Reading a nanobody interface on UPF0102 protein XPR_3720

The starting design is a nanobody (VHH) of 116 residues, set against the UPF0102 protein XPR_3720 from Xanthomonas arboricola pv. pruni. The target chain shown may be a single domain of that protein.

Target: MPAARQQRGAAVEAAARALLEQAGLRLVVGNANYRGGELDLVMRDGQALVFVEVRYRRDNRFGGGAASVDARKRRKLVLAAQLFLAHHPALATLPCRFDVVEASGEPPVLNWIRDAFRADDC

Starting design: QVQLQESGGGLVQPGGSLRLSCAASGDFSRILLMGWYRQSPGKQRELVATILSSGIPLHVYSVKGRFTISRENAKNAWYLQMNSLKPEDTGVYYCHAKTRGLYNSWGQGTQVTVSS

Computed backbone of the complex, before any changes:
């Protein structure tokens, strides 16, 4: 059943991307991998660069931003974002933020948390 | 916090040279990357050159071969050497730093004017 789990993760990410694109954001890159961290979606919201963490929650109520991503995960996301910017200097002057999309159920129900945490909150 | 101050701008004839300097104060170790941008009248601020913490430089096409970005870690500074200046290089030049907290710092700008 590994293929079914992988397909559910991909379906949740695709649904999150579709939600964000319908809201007017544009994809920069998906699944950017770095040692020590991965960025699920990197999006452009007008003049802002948005790093999006997509999470599946089985039995928790949707929480406020930082409560859904623990401090260790937040530090890994910040490191990955720093590495992304170092490799994409043309985007480096854009204001940056971190968003979280929480998903649950089948089909997934999505909760988009804008500006869920800041890089210096870690 | 990182605070930036430019110097070295001025009036120069076409074909001339200028060297811009950016001095950083505060915690220089928090700088992820640093660069130079310019804004011509009626245009948006555009990238000229950037240098990564690794020391790898990037110059945009329009200045490649004429401008060189460099840094001097001992002085918490970076530079833009501008050679073979053209009238289209006229504008306000800003130094920029991106911190590890993902915040931008900008200088106040220094005027470069290239005219006969």
């Amino acid at each position: 059943m590994p293929a079914a789990r992988q397909q559910r993760g991909a379906a949740v990410e695709a649904a999150a991307r579709a939600l964000l694109e319908q809201a007017g954001l544009r994809l920069v890159v998906g699944n950017a991998n770095y040692r020590g961290g991965e960025l699920d979606l990197v999006m452009r919201d007008g003049q802002a660069l948005v790093f999006v963490e997509v999470r599946y929650r089985r039995d928790n109520r949707f929480g406020g931003g930082a409560a859904s991503v623990d401090a260790r995960k937040r530090r890994k996301l910040v490191l990955a974002a720093q590495l992304f910017l170092a490799h994409h200097p043309a985007l480096a002057t854009l204001p940056c933020r971190f968003d979280v999309v929480e998903a649950s159920g089948e089909p997934p129900v999505l909760n988009w948390i804008r500006d869920a945490f800041r890089a210096d909150d870690c | 916090q990182v605070q930036l101050q430019e110097s070295g701008g001025g009036l120069v004839q076409p074909g001339g040279s200028l060297r811009l300097s950016c001095a950083a104060s505060g915690d220089f170790s928090r700088i992820l990357l640093m660069g130079w941008y310019r804004q011509s009248p009626g245009k948006q601020r555009e990238l000229v050159a950037t240098i990564l913490s690794s020391g790898i430089p990037l110059h945009v096409y329009s200045v490649k071969g004429r401008f060189t970005i460099s840094r001097e870690n001992a002085k918490n500074a970076w530079y833009l050497q501008m050679n073979s200046l053209k009238p289209e290089d006229t504008g306000v030049y800003y130094c920029h730093a991106k911190t590890r907290g993902l915040y931008n710092s900008w200088g106040q700008g220094t005027q470069v004017t290239v005219s006969s």

Residues are numbered sequentially along each chain, without an antibody numbering scheme. All structures and binding effects here are computed, and only experiment could confirm them.

The nanobody sits on a helical stretch of the target and the loop that follows it. From CDR1, binder L32 rests on target Q82 and binder L33 on target A92. From CDR2, binder L52 meets target A86, while binder T50 and L58 meet target P89. Binder Y37, H96, N104 and W106 gather around target T93.

CDR3 supplies the hydrogen bonds: binder K98 to the backbone of target A92 and L94, binder N104 to the backbone of target T93, the backbone of binder R100 to target Q82, and binder Y103 to target D120. Binder L102 lies among target Q82, L85, C96, F98 and A119.

Each mutant is made from the best design so far, called the parent, and compared with it. Edits always refer to binder positions.

Mutant 1. The predicted affinity of L33M/Y103N shows no real departure from the parent's. In CDR1, L33 touches only target A92, whereas the longer, flexible methionine also reaches target L85, A86 and P89. In CDR3, the short asparagine loses the tyrosine's hydrogen bond to target D120 and hardly reaches that residue. Binder L102 also slips off target L85. Gains and losses may cancel, or neither may matter much. The parent is kept.

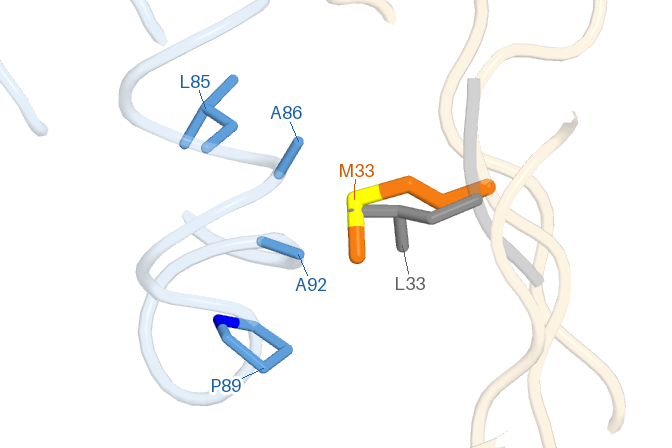
L33M beside target L85, A86, P89 and A92, with the old side chain gray, the new one orange and the target's residues blue. Throughout, dashed lines are the polar contacts of just the one model drawn; the description keeps to bonds found in a majority of the models.

Mutant 2. Compared with the parent, L32R/R100Q is predicted to bind far worse. Both positions normally engage target Q82, L32 by packing and R100 through its backbone. The mutant cannot be placed reliably on the target, so there are no new contacts to read. Glutamine could in principle make the same backbone hydrogen bond, which casts suspicion on the charged arginine at 32, but the two effects cannot be separated.

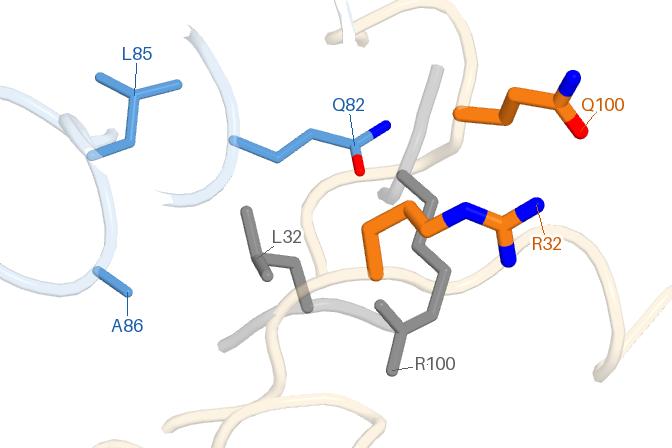
L32R and R100Q near target Q82, L85 and A86.

Mutant 3. The modelled outcome of L52F for engagement of the target is a loss. The CDR2 leucine lies against A86 on the target's helix, and with phenylalanine the binding arrangement becomes uncertain. An alanine offers only a methyl group to pack against, and a broad, rigid ring may suit that spot less well than leucine does.

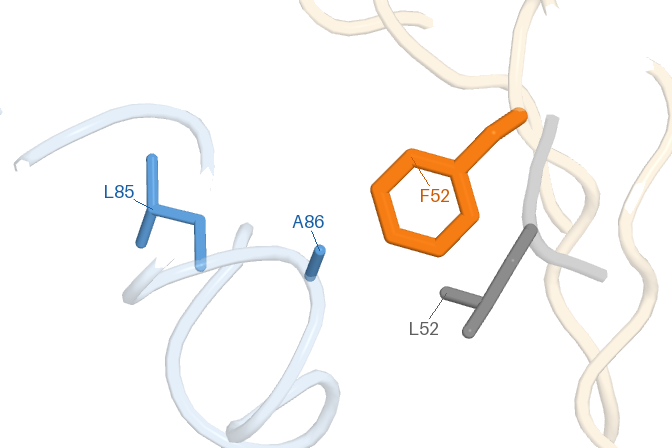
L52F near target L85 and A86.

Mutant 4. The computed binding call for L33R/Y103H is a large loss. The parent has L33 against target A92 and Y103 hydrogen-bonded to target D120, while the mutant yields no dependable complex. Arginine brings a charge to a mostly nonpolar patch that accepted methionine, and burying an unpaired charge is costly. That is a plausible cause, although this pair alone cannot rule out the histidine.

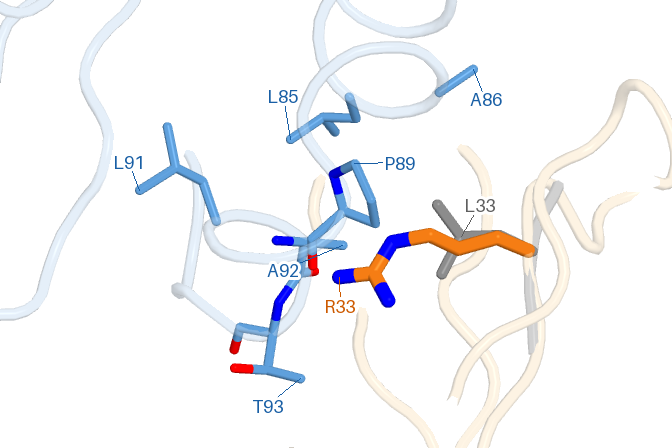
L33R, with the mutant laid onto the earlier design's pose, near target L85, A86, P89, L91, A92 and T93.

Mutant 5. Against the parent, L32V is expected to be the weaker binder. Valine is still nonpolar, but it is a carbon shorter than leucine and branches next to the backbone. It may fall short of target Q82, where the leucine packs, or alter the shape of CDR1. The mutant's position is too uncertain to tell which.

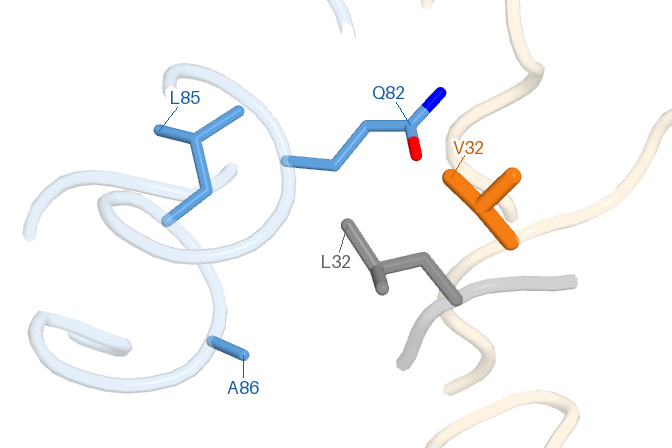
L32V near target Q82, L85 and A86.

Mutant 6. The predicted affinity of G101Y is an improvement over the parent's. Glycine has no side chain and only grazes target A119, whereas tyrosine packs against both A119 and D120. Its neighbor, binder L102, gives up contact with target Q82, L85 and A119, so the edit seems to rearrange the loop as well. Covering a nearly unused surface apparently outweighs that cost. G101Y is carried forward in the new parent.

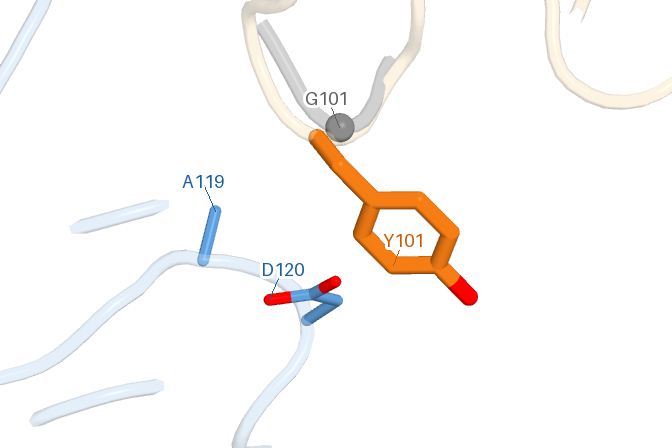
G101Y beside target A119 and D120.

Mutant 7. Relative to the parent, T50L/L58V is modelled to bind much worse. In this parent's CDR2, T50 packs against target P89, and L58 makes only a glancing contact with target A86. No trustworthy arrangement emerges for the mutant. The larger leucine at 50 could crowd the rigid proline, and the shorter valine at 58 could withdraw from the helix. Either or both may be responsible.

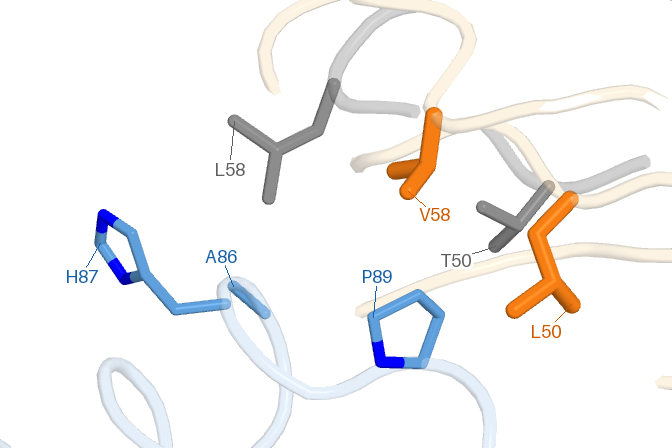
T50L and L58V near target A86, H87 and P89.

Mutant 8. For L32I/N104P, the computed effect on target engagement is a heavy loss. Isoleucine moves the branch point of the side chain that rests on target Q82. Proline removes the amide of N104, which packs on target T93 and hydrogen-bonds to its backbone, and it also constrains the base of CDR3. With two plausible disruptions and no reliable complex, neither edit can be singled out.

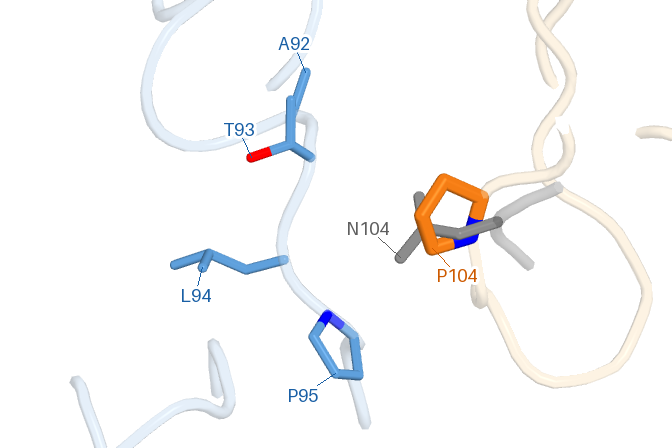
N104P near target A92, T93, L94 and P95.

Mutant 9. The predicted call for N104L against the target is a large loss. This time position 104 changes alone, and again the nanobody finds no well-defined seat. Leucine is close to asparagine in size and shape, but its side chain cannot hydrogen-bond to the backbone of target T93. The inference is that this position needs its polar group, which fits the proline result too.

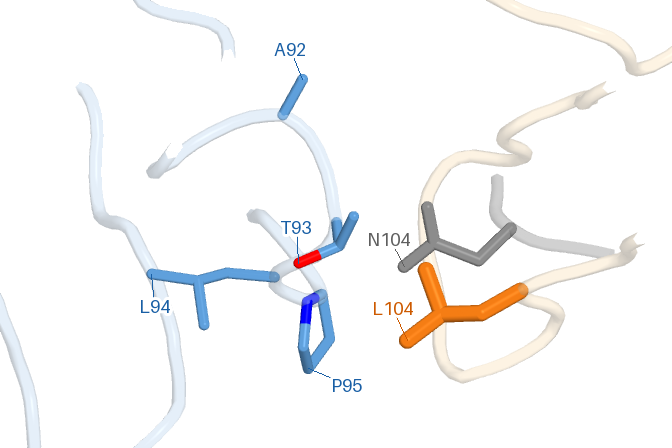
N104L near target A92, T93, L94 and P95.

Mutant 10. K98Y is expected to be a far weaker binder than the parent. The CDR3 lysine packs against target A92 and hydrogen-bonds to the backbone of A92 and L94. A slender chain ending in an ammonium group is well suited to reaching several backbone carbonyls at once. A bulky ring with one hydroxyl probably cannot do the same, though the mutant gives no reliable structure in which to check.

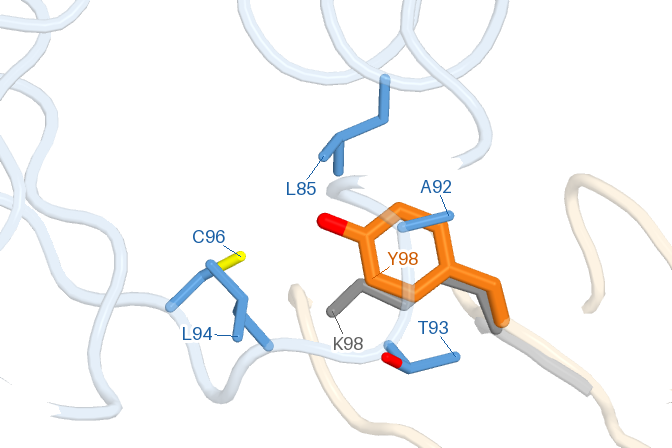
K98Y, with the mutant laid onto the earlier design's pose, near target L85, A92, T93, L94 and C96.

Mutant 11. The predicted affinity of L32S shows a steep decline from the parent's. Small, polar serine removes most of the surface that leucine lays against target Q82, and the complex is no longer well defined. Glutamine has a polar tip, but its methylene groups can pack against a nonpolar partner. Together with L32V, this suggests that leucine's reach and shape matter here.

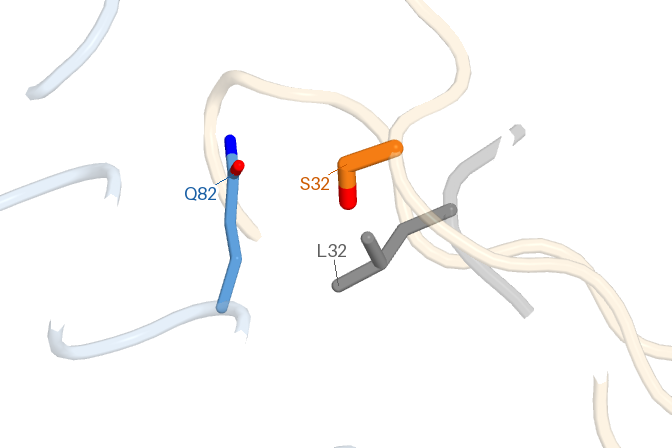
L32S near target Q82.

Mutant 12. Compared with the parent, L32E/Y101W is computed to bind far worse. Glutamate puts a charge where leucine meets target Q82, and tryptophan enlarges the ring that covers target A119 and D120. The mutant's contacts cannot be read with confidence. Given the earlier results at position 32, the glutamate could account for the loss, so we learn little about tryptophan at 101.

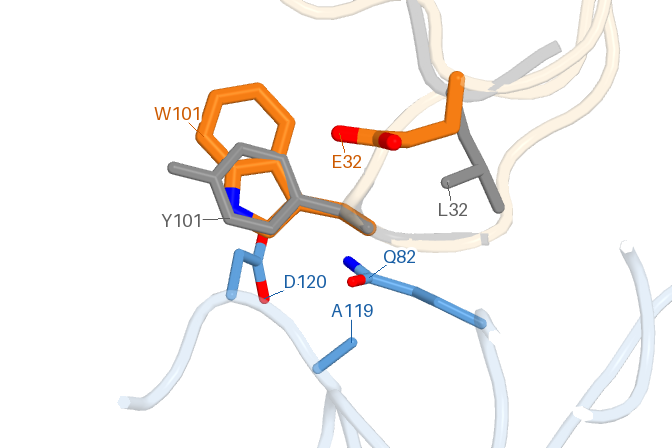
L32E and Y101W near target Q82, A119 and D120.

Mutant 13. The modelled outcome of L52F/Y103R for target engagement is a loss. Where L52 touches target A86, the phenylalanine touches both L85 and A86, and binder K98 also gains contact with target L85. In this parent, Y103 only brushes target R118 and D120. Arginine forms a salt bridge with D120 but brings its positive charge close to R118, and that repulsion may offset the attraction. L52F was also unfavorable alone, so the arginine need not be at fault. Added contacts do not guarantee a better prediction.

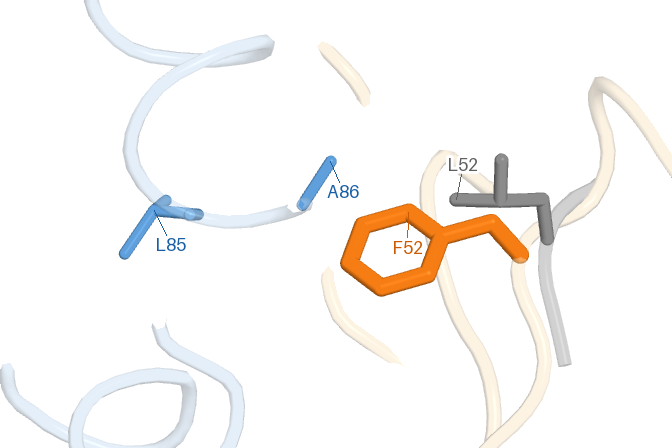
L52F beside target L85 and A86.

Mutant 14. The computed binding call for L33I/T50S is a gain. Position 33 trades leucine's contact with target A92 for isoleucine's contact with target L85, a good nonpolar partner on the helix. Serine lacks threonine's methyl group and keeps only a faint contact with target P89. Better packing at 33 or more room at 50 could explain the gain, but neither edit is tested alone. Both pass into the new parent.

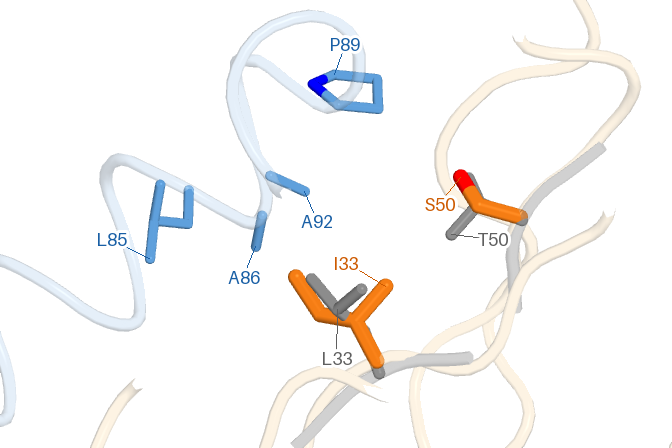
L33I and T50S beside target L85, A86, P89 and A92.

Mutant 15. Made on this updated parent, N104L is again expected to be much the weaker binder. The asparagine's hydrogen bond to the backbone of target T93 is present in the parent and impossible for the leucine side chain, and no dependable complex results. The same outcome in two backgrounds strengthens the case for the amide.

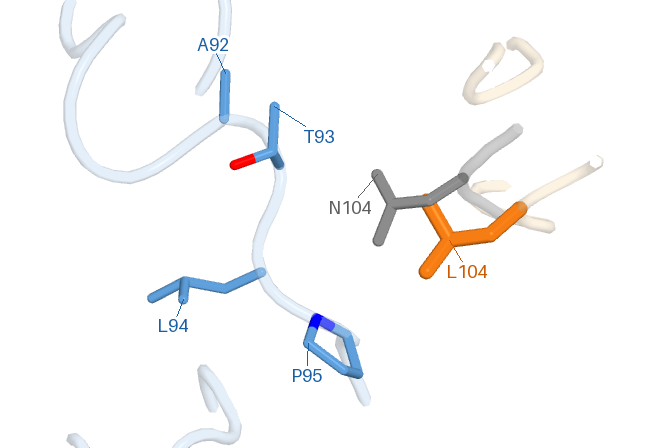
N104L on the updated parent, near target A92, T93, L94 and P95.

Mutant 16. The predicted affinity of L58H improves on the parent's. Here L58 lies against target A86, while the histidine packs against target P89. Flat aromatic rings often sit well on proline, and this one may supply packing that the small S50 leaves available. Because the edit is made alone, the gain can be assigned to it. H58 joins the parent.

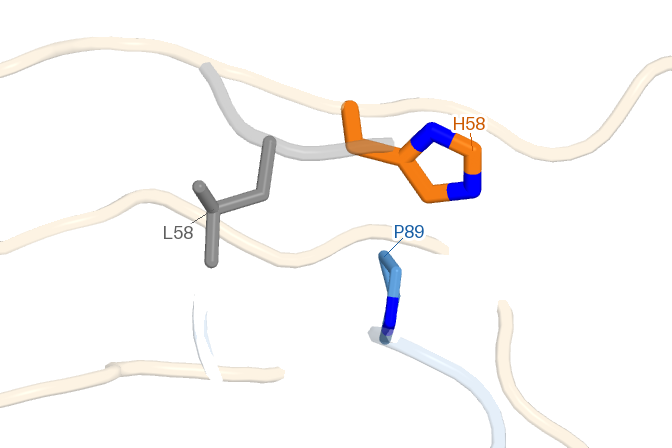
L58H beside target P89, with the old binder laid onto the new pose.

Mutant 17. Relative to the parent, Y101E/L102F is predicted to bind better. In this parent, L102 touches target Q82, C96 and F98. Phenylalanine keeps those and adds target V78, A81, L85 and A119, spanning a largely hydrophobic pocket between helix and strand. At 101, glutamate retains the tyrosine's packing on target D120 but loses A119. Two neighboring acids are not an obviously favorable pair, so filling the pocket is the likelier source of the gain, although no mutant isolates it. Both edits are carried forward.

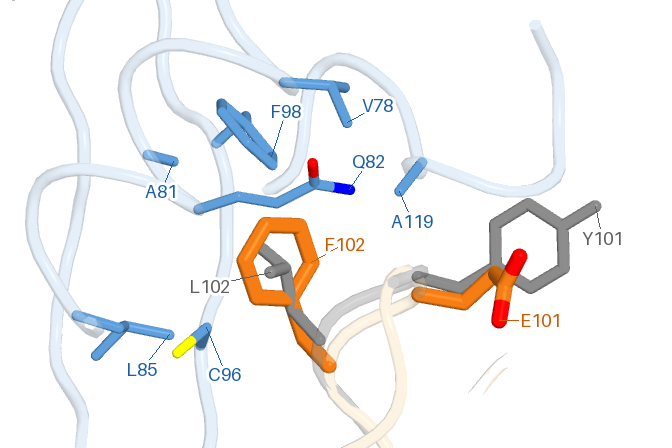
Y101E and L102F beside target V78, A81, Q82, L85, C96, F98 and A119.

Mutant 18. The modelled outcome of Y103H for target engagement is essentially no change. Tyrosine both packs against target D120 and hydrogen-bonds to it in this parent. Histidine keeps the hydrogen bond without the packing, and binder E101 picks up contact with target A119. Position 103 appears tolerant, which also points toward L33R as the trouble in mutant 4, though the backgrounds differ. The parent is kept.

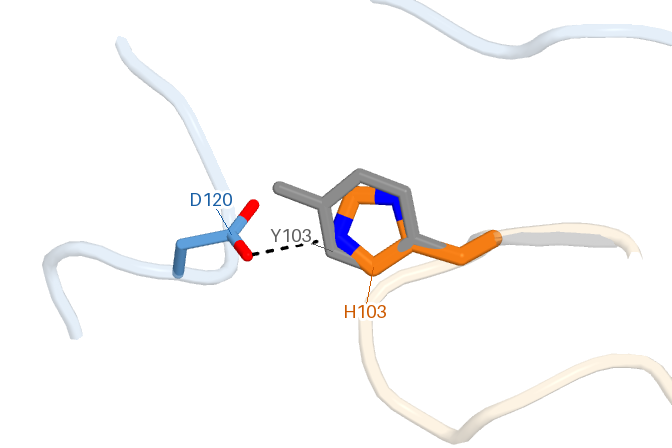
Y103H beside target D120.

The best design overall is mutant 17, which differs from the start by L33I/T50S/L58H/G101E/L102F. It is predicted to bind far better than the starting design, and its interface is modelled with confidence.

Final design: QVQLQESGGGLVQPGGSLRLSCAASGDFSRILIMGWYRQSPGKQRELVASILSSGIPHHVYSVKGRFTISRENAKNAWYLQMNSLKPEDTGVYYCHAKTREFYNSWGQGTQVTVSS

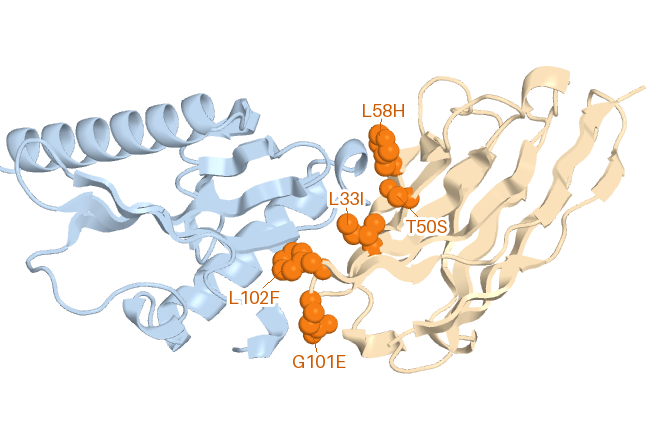
The whole final complex, with the target pale blue, the binder pale orange and the side chains that differ from the start as orange spheres.

What does this target want from a binder? Along its helix, the predictions favor closely fitted, mostly nonpolar side chains: binder L32 on target Q82, I33 on target L85 and A92, and L52 on target A86. Target P89 takes the ring of binder H58 and the framework residue L47, with a small serine nearby at binder position 50. The pocket by target L85, C96 and F98 suits a large hydrophobic ring such as binder F102.

At the target's loop, the predictions favor hydrogen bonds to the backbone, from binder K98 to target A92 and L94 and from binder N104 to target T93, with binder Y37, H96 and W106 packed around T93. The backbone of binder R100 keeps its bond to target Q82. The edge near target D120 is more forgiving: tyrosine or glutamate appears in improved designs at binder position 101, and tyrosine or histidine serves at 103.

The predictions argue against replacing binder L32, K98 or N104 and against phenylalanine at 52. On the weaker evidence of paired edits, they also discourage a charge at 33 and the combination of a larger residue at 50 with a smaller one at 58.